Designing a minibinder against the putative oxidoreductase DltE

The target is the putative oxidoreductase DltE from Bacteroidota, possibly a single domain of it.

Target sequence: MINVTSGLAFVPYTKVPVYSATKAFFHSFTLSLQYLLQSKNIEVIEIIPPALNTDLGGKGLHDAAPPVSDFIQAIFNQLQAGKTELTFSFSEVLVKANPEELKSAFQRLNPS

Starting binder, 84 residues: GISMKRLKDLIAAVGEMRVKAQQYDLDDSEESKKELLRGMYDVLEAMEELIDDTDEEDRELIEENLGSNNMSQLKAIIKMLENQ

The predicted pose of the binder on its target:
């Protein structure tokens, strides 16, 4: 079972606060599914792409998408390493960020 | 044990809610907001049905895992949407 969430689960975009909250919910729900389905020997894999322009209401913070081939290769490499939380580019930074780094990322995404 | 039928229903309801949340992000309309609220209430109902249909020996564990966390989060979002 593969669930695709978003970097917005970790750092909300205040222009879309409800949408950001639903992404945080979906990340939390994915963690619940990993636990609930473990007893049935069902592995739940979470893929956390970087925040996309569609996540940001069409804003141009990340106007150039990374090559799809680089994203796919990174996901396969992490699957082969046995990881269940799969990240790429900026989402890798957000997942590993400490509270101070998350505050800085929030201020960068939501200036002024 | 856990009812697999109810779990599949819940996963489907969450998927539908995600599509409605994406649409609301795109157009920020009252209609898409109503659709998103409907999807969120459908998820809550599916969670309650899963808990109710789970065998008594497992029900407390499922209720702790979903009810006090995921349901509370979703109820807070619903309240915020309804107050806009």
């Amino acid at each position: 079972m593969i669930n695709v969430t978003s970097g917005l689960a970790f750092v909300p975009y205040t222009k879309v606060p409800v949408y950001s909250a639903t992404k945080a919910f979906f990340h939390s729900f994915t963690l619940s599914l990993q636990y609930l389905l473990q007893s049935k020997n069902i592995e739940v894999i979470e893929i956390i792409p970087p925040a996309l322009n569609t996540d940001l209401g069409g804003k141009g913070l990340h106007d150039a998408a990374p090559p799809v081939s680089d994203f796919i290769q990174a996901i396969f490499n992490q699957l082969q390493a046995g990881k269940t939380e799969l990240t790429f580019s900026f989402s890798e930074v957000l997942v590993k960020a400490n509270p101070e780094e998350l505050k800085s990322a929030f201020q960068r995404l939501n200036p002024s | 044990g856990i009812s697999m039928k109810r779990l599949k229903d819940l996963i489907a309801a969450v998927g539908e809610m995600r599509v409605k949340a994406q649409q609301y992000d795109l157009d920020d309309s009252e209609e898409s907001k109503k659709e998103l609220l409907r999807g969120m209430y459908d998820v809550l109902e599916a969670m309650e049905e899963l808990i109710d249909d789970t065998d008594e020996e497992d029900r407390e564990l499922i209720e702790e895992n979903l009810g006090s966390n995921n349901m509370s989060q979703l109820k807070a979002i619903i309240k915020m949407l309804e107050n806009q």

All structures here are models, so every effect on binding is a prediction rather than a measurement.

Round 1 makes S32T in the binder's second helix, and predicted binding is much stronger. The starting design cannot be placed reliably on the target, whereas this variant can. T32 makes no lasting contact itself, so the contacts do not explain the gain. The edit is kept.

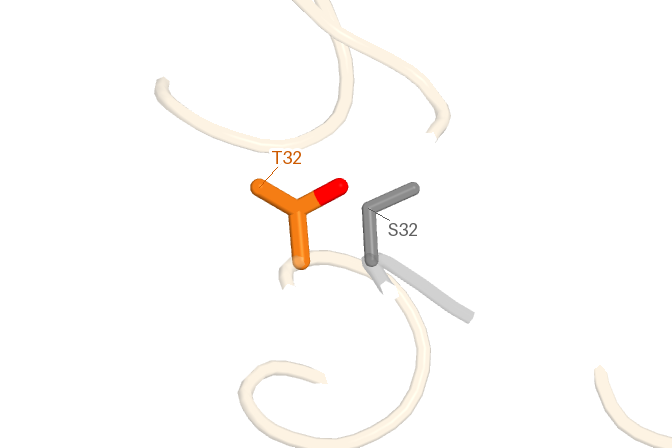
The binder's S32T edit, with the old side chain gray and the new one orange; target residues, blue in the close-ups, are too distant to appear here. Only one of the repeated predictions is pictured each time, with dashes for its possible hydrogen bonds; only those that persist from model to model count as bonds in the text.

Round 2 tries L10F/L61Y, which is predicted to be strongly deleterious. Binder L10, in helix 1, had rested against target F29, while L61, in helix 3, had grazed target Y35. With both edits the binding mode becomes uncertain. A ring at position 10 may crowd F29, but neither edit is tested alone.

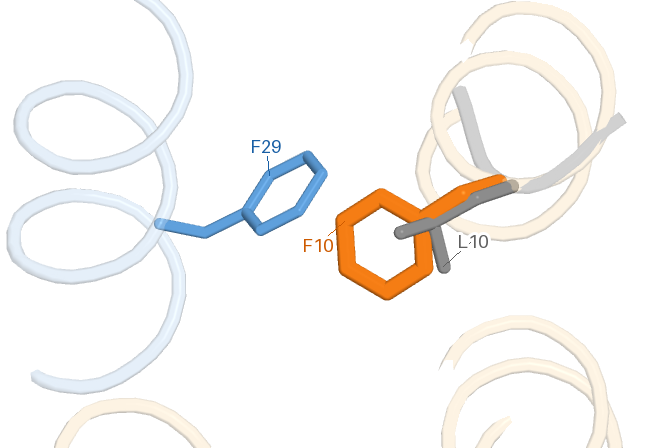
L10F beside target F29, with the variant overlaid on the earlier pose.

In round 3, M17Q makes the modelled interaction far weaker. The helix 1 methionine had nestled against target F25 and F26, and with glutamine no reliable complex forms. The side chains are similar in length, which suggests that this aromatic patch needs a nonpolar partner.

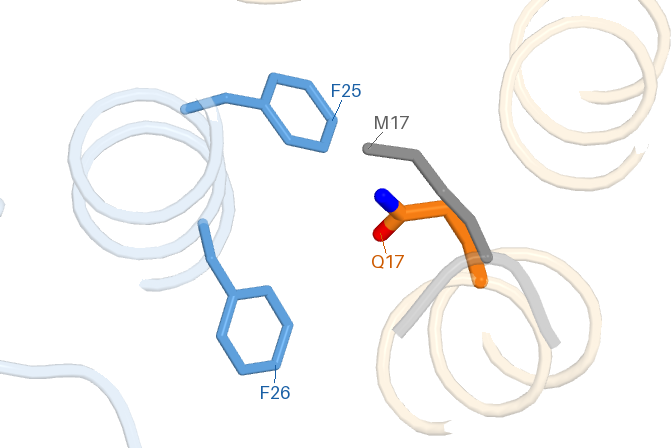
M17Q beside target F25 and F26.

Round 4 combines M4V/M47R/L61A/I62K and underperforms badly in silico, leaving the binder's placement unresolved. Binder M4 had touched target K40, M47 in helix 2 had covered target F25 and F29, and L61 and I62 had brushed target Y35 and L36. Putting charges against hydrophobic surface is a plausible cause, though the blame cannot be divided.

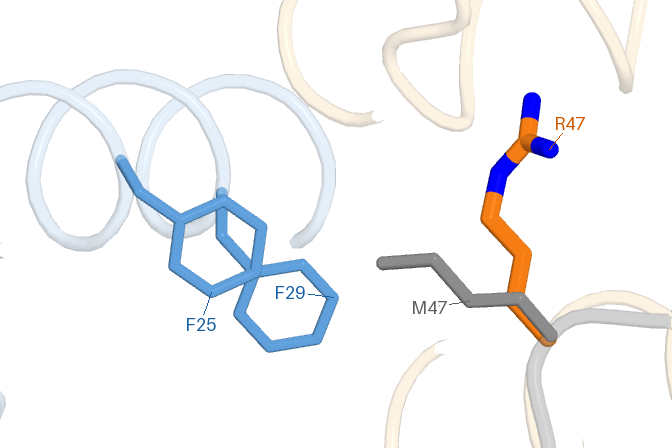
M47R near target F25 and F29, with the variant overlaid on the earlier pose.

Round 5 introduces L61W/N69R in helix 3, and the pair is predicted to be beneficial. Where leucine only grazed target Y35, the broad tryptophan ring lies across target S32, Y35 and L36. The longer R69 retains the asparagine's hydrogen bond to target S28 and also bonds to that residue's backbone and to target S32. Either edit could be responsible, and both are carried forward.

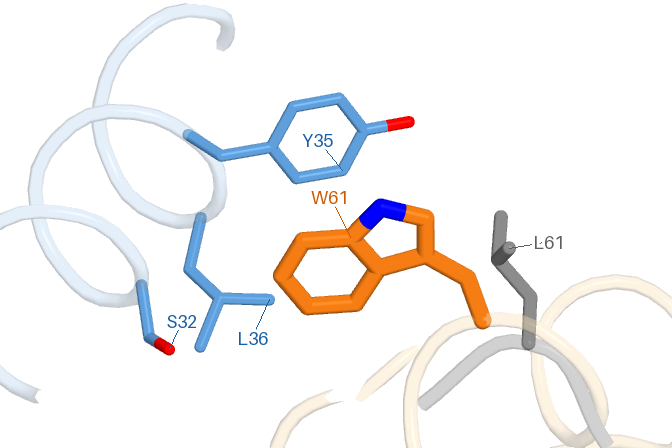
L61W with target S32, Y35 and L36.

Round 6 tests A21N in helix 1, which is predicted to be neutral. Alanine had sat against target F26, whereas asparagine only skims target T22 and F26, and binder Y24 loses contact with target V18. The amide seems to offer nothing extra, so alanine stays.

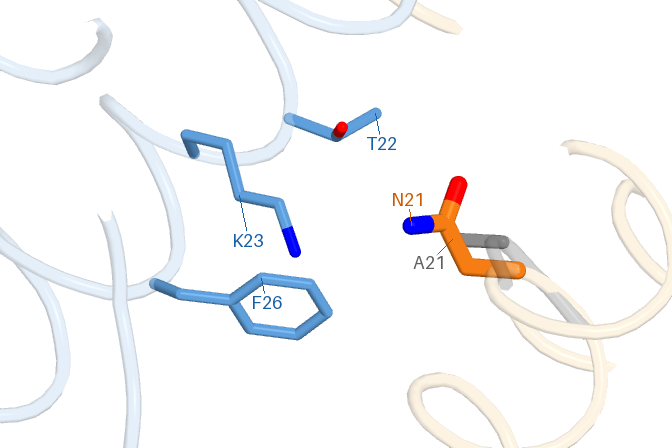
A21N near target T22, K23 and F26.

With D25H in round 7, predicted binding is stronger. The aspartate in helix 1 had touched only target Y19. Histidine contacts target V16, Y19 and D55 and hydrogen-bonds to the backbone of target T54 and D55. Nearby, binder M17 and A21 reach target T22 and binder Q22 bonds to target Y19, although binder A21 and Q73 lose contact with target F26 and F25, respectively. A ring that can also hydrogen-bond probably suits this mixed surface, and removing a negative charge near D55 may help. H25 joins the best design so far.

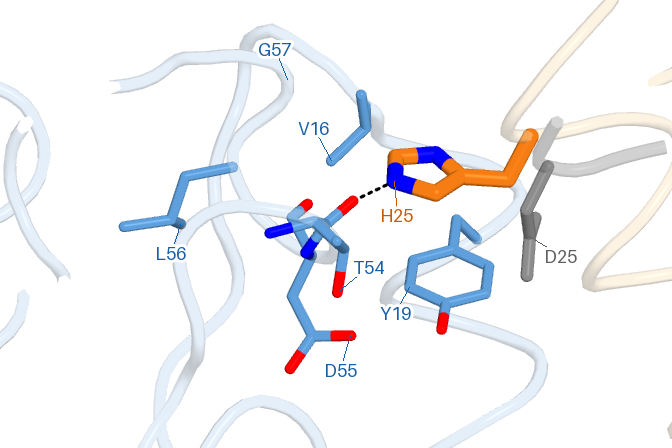
D25H among target V16, Y19, T54 and D55.

Round 8 applies I2V/A21G/L66A/R69E, a set predicted to be severely damaging, with no dependable binding mode. It trims binder I2, A21 and L66, which had met target L36, T22 and F29, respectively. It also replaces the arginine that donated hydrogen bonds to target S28 and S32. Lost packing, lost bonds and a helix loosened by glycine could all contribute.

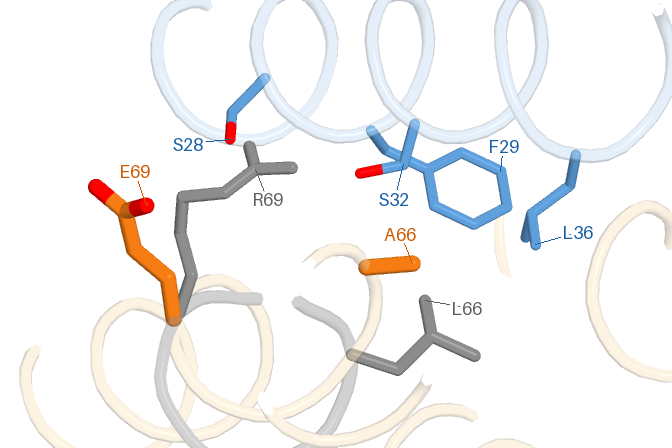
L66A and R69E near target S28, F29, S32 and L36.

Round 9 pairs V14A/M17E in helix 1, and the modelled interaction gets much weaker. Binder V14 had touched target F26 and F29, and M17 had touched target T22, F25 and F26. The variant cannot be positioned with any certainty. This fits the earlier sign that position 17 dislikes polar side chains, though shrinking V14 may also matter.

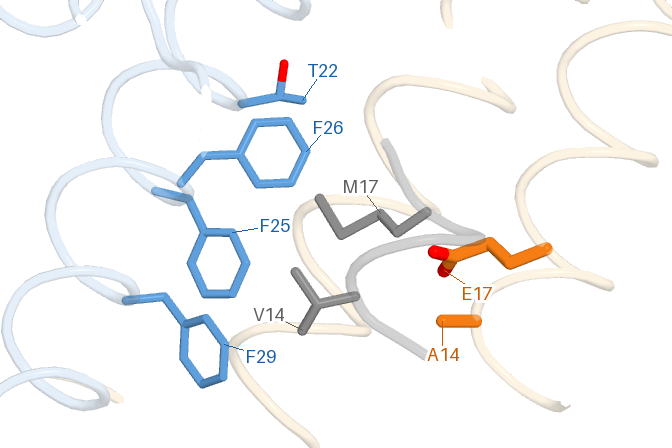
M17E and V14A near target T22, F25, F26 and F29, with the variant overlaid on the earlier pose.

In round 10, L50Y/N65M leaves predicted binding essentially unchanged. In helix 2, Y50 reaches target L36, where leucine had no consistent partner. In helix 3, M65 spreads over target S32, Y35 and L36, where asparagine only brushed S32. However, binder W61 loses target S32 and L36, and binder L66 loses target F29. Despite small gains elsewhere, the new side chains appear mostly to compete for surface already covered, and neither is retained from this round.

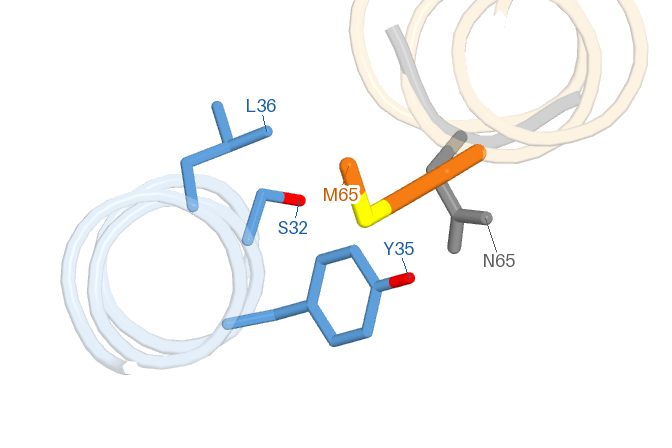
N65M with target S32, Y35 and L36.

Round 11 makes Q22D in helix 1, which is predicted to be tolerated. Aspartate preserves the hydrogen bond to target Y19 and adds a salt bridge to target K23. It gives up glutamine's packing against Y19, and binder H25 loses its packing against target D55. The changes seem to cancel, and Q22 remains.

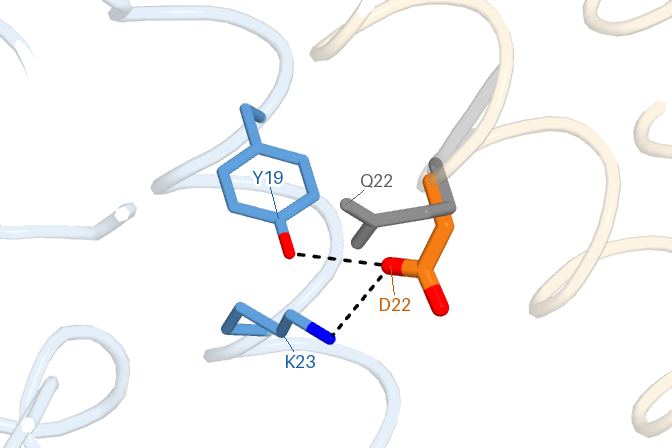
Q22D with target Y19 and K23.

S68G, in round 12, is predicted to be neutral. Neither residue at this helix 3 position engages the target consistently. Binder Q73 gains target F25 while binder M80 loses target A21, and the edit is not adopted.

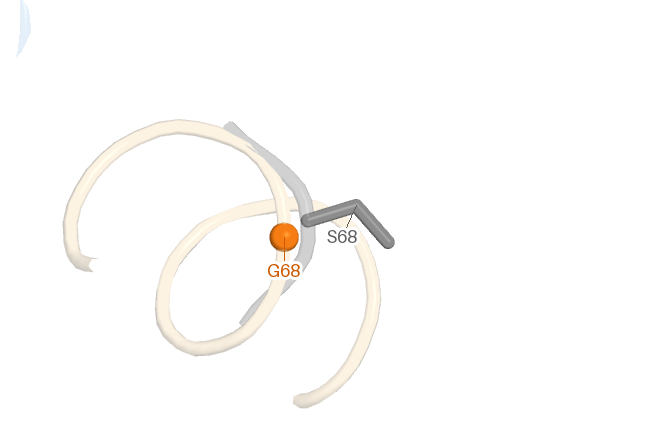
S68G, with no target residue near enough to be drawn.

Round 13 brings in I2D/M4W/L10V/L36I, and the modelled interaction is about as strong as before. Binder D2 gives up the contact with target L36, while W4 extends from target K40 to L37 and I42. Binder V10 still meets target F29, and the light touch from binder position 36 shifts from target V18 to T22. The binder's N-terminus seems adaptable, and a smaller aliphatic residue appears acceptable at position 10. The set is left out.

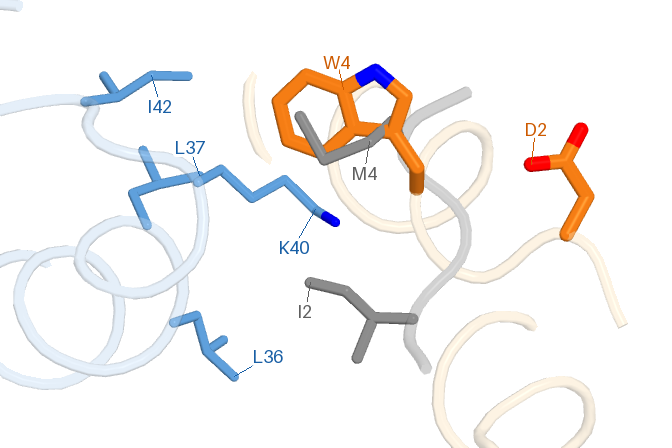
M4W and I2D near target L36, L37, K40 and I42.

Round 14 tries L74I in helix 3, with no appreciable change in predicted binding. Both isomers lie against target F25, which binder V14, N70 and Q73 now also touch. Either aliphatic shape seems adequate, and leucine stays.

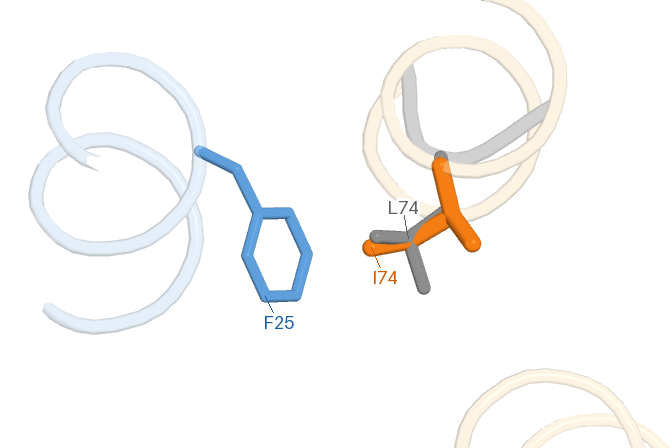
L74I against target F25.

Round 15 combines L7A/L10Y/M47E/N65G and is predicted to be highly deleterious, with no trustworthy placement. Binder L7 had met target L37, L10 and M47 had both met target F29, M47 had also covered target F25, and N65 had grazed target S32. A ring at position 10 and a charge at 47 each recur in a poor variant, but neither is isolated.

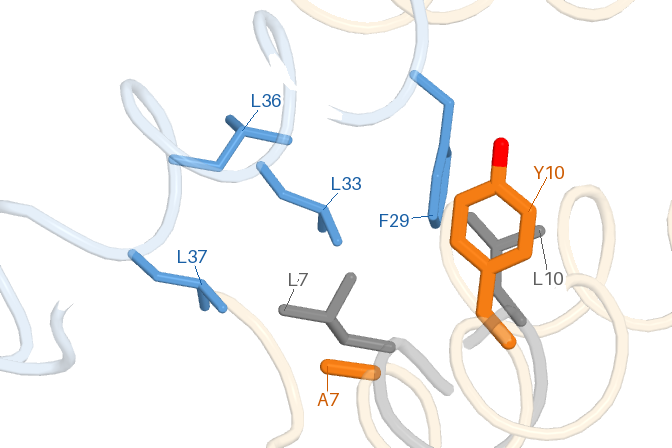
L7A and L10Y near target F29, L33, L36 and L37.

With A21R in round 16, predicted binding is weaker. Arginine retains alanine's contact with target T22 and reaches target Y19, but brings its positive charge close to target K23. Binder Q22 also loses its packing against Y19. Since uncharged asparagine was tolerated here, repulsion or excess length is a likely explanation. Alanine stays.

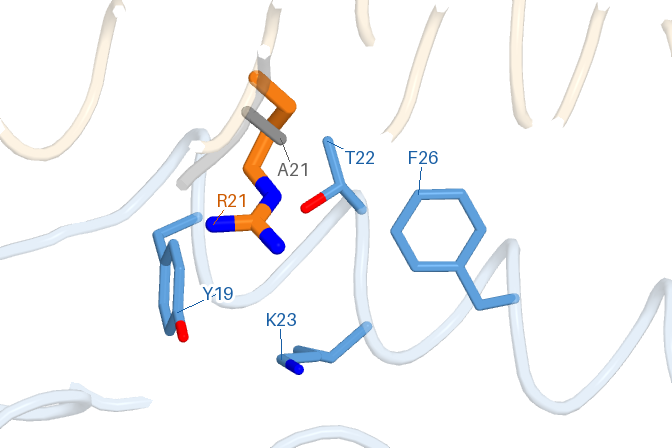
A21R near target Y19, T22, K23 and F26.

Round 17 makes R18M/L50Y/E63I/K79E, which outperforms the best design so far in silico. In helix 1, R18 had touched target F26 and hydrogen-bonded to the backbone of target V4. Methionine gives up that bond and lies against target T22, K23 and F26, removing a positive charge beside the lysine. Binder Y50 again reaches target L36, while positions 63 and 79 in helix 3 have no lasting contact before or after. Binder V14 gains target F25, but M17 loses target T22 and F26, and H25 loses its bond to target T54. R18M is a plausible contributor, though it is not tested alone. All four edits are kept.

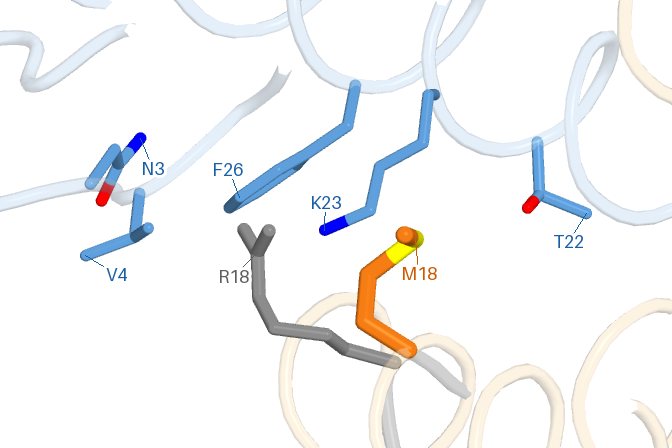
R18M near target V4, T22, K23 and F26.

This variant is the best overall, carrying R18M/D25H/S32T/L50Y/L61W/E63I/N69R/K79E. Its interface is modelled with confidence, and its predicted binding is far stronger than that of the start.

Final binder: GISMKRLKDLIAAVGEMMVKAQQYHLDDSEETKKELLRGMYDVLEAMEEYIDDTDEEDREWIIENLGSRNMSQLKAIIEMLENQ

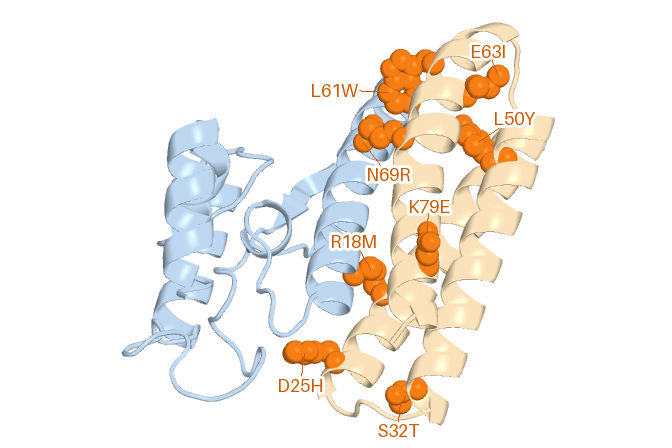
The final complex, with the target pale blue, the binder pale orange and side chains that differ from the start as orange spheres.

The predictions favor a binder that covers target F25, F26 and F29 with nonpolar side chains, here L10, V14, M17, M18, M47, L66 and L74. Methionine at 17 has the most direct support. Toward one end of that patch, they favor hydrophobic cover for target Y35 and L36 from binder W61, joined at L36 by L7, Y50 and I62. Toward the other, binder H25 and Q22 meet target Y19 with a ring and a hydrogen bond, while Y24, I77, M80 and L81 cover the stretch from target P17 to T22. Target S28 and S32 suit hydrogen-bonding partners such as binder R69, N70 and Q73. Threonine is favored at binder position 32, for reasons the contacts do not reveal.

The predictions argue against polar side chains at binder position 17 and against arginine at 21, next to target K23. Less certainly, since these edits came in groups, they disfavor a charge at 47, an aromatic ring at 10, glutamate at 69 and trimming the hydrophobic contacts to alanine. Extra contacts on surface the binder already covers appear to bring little.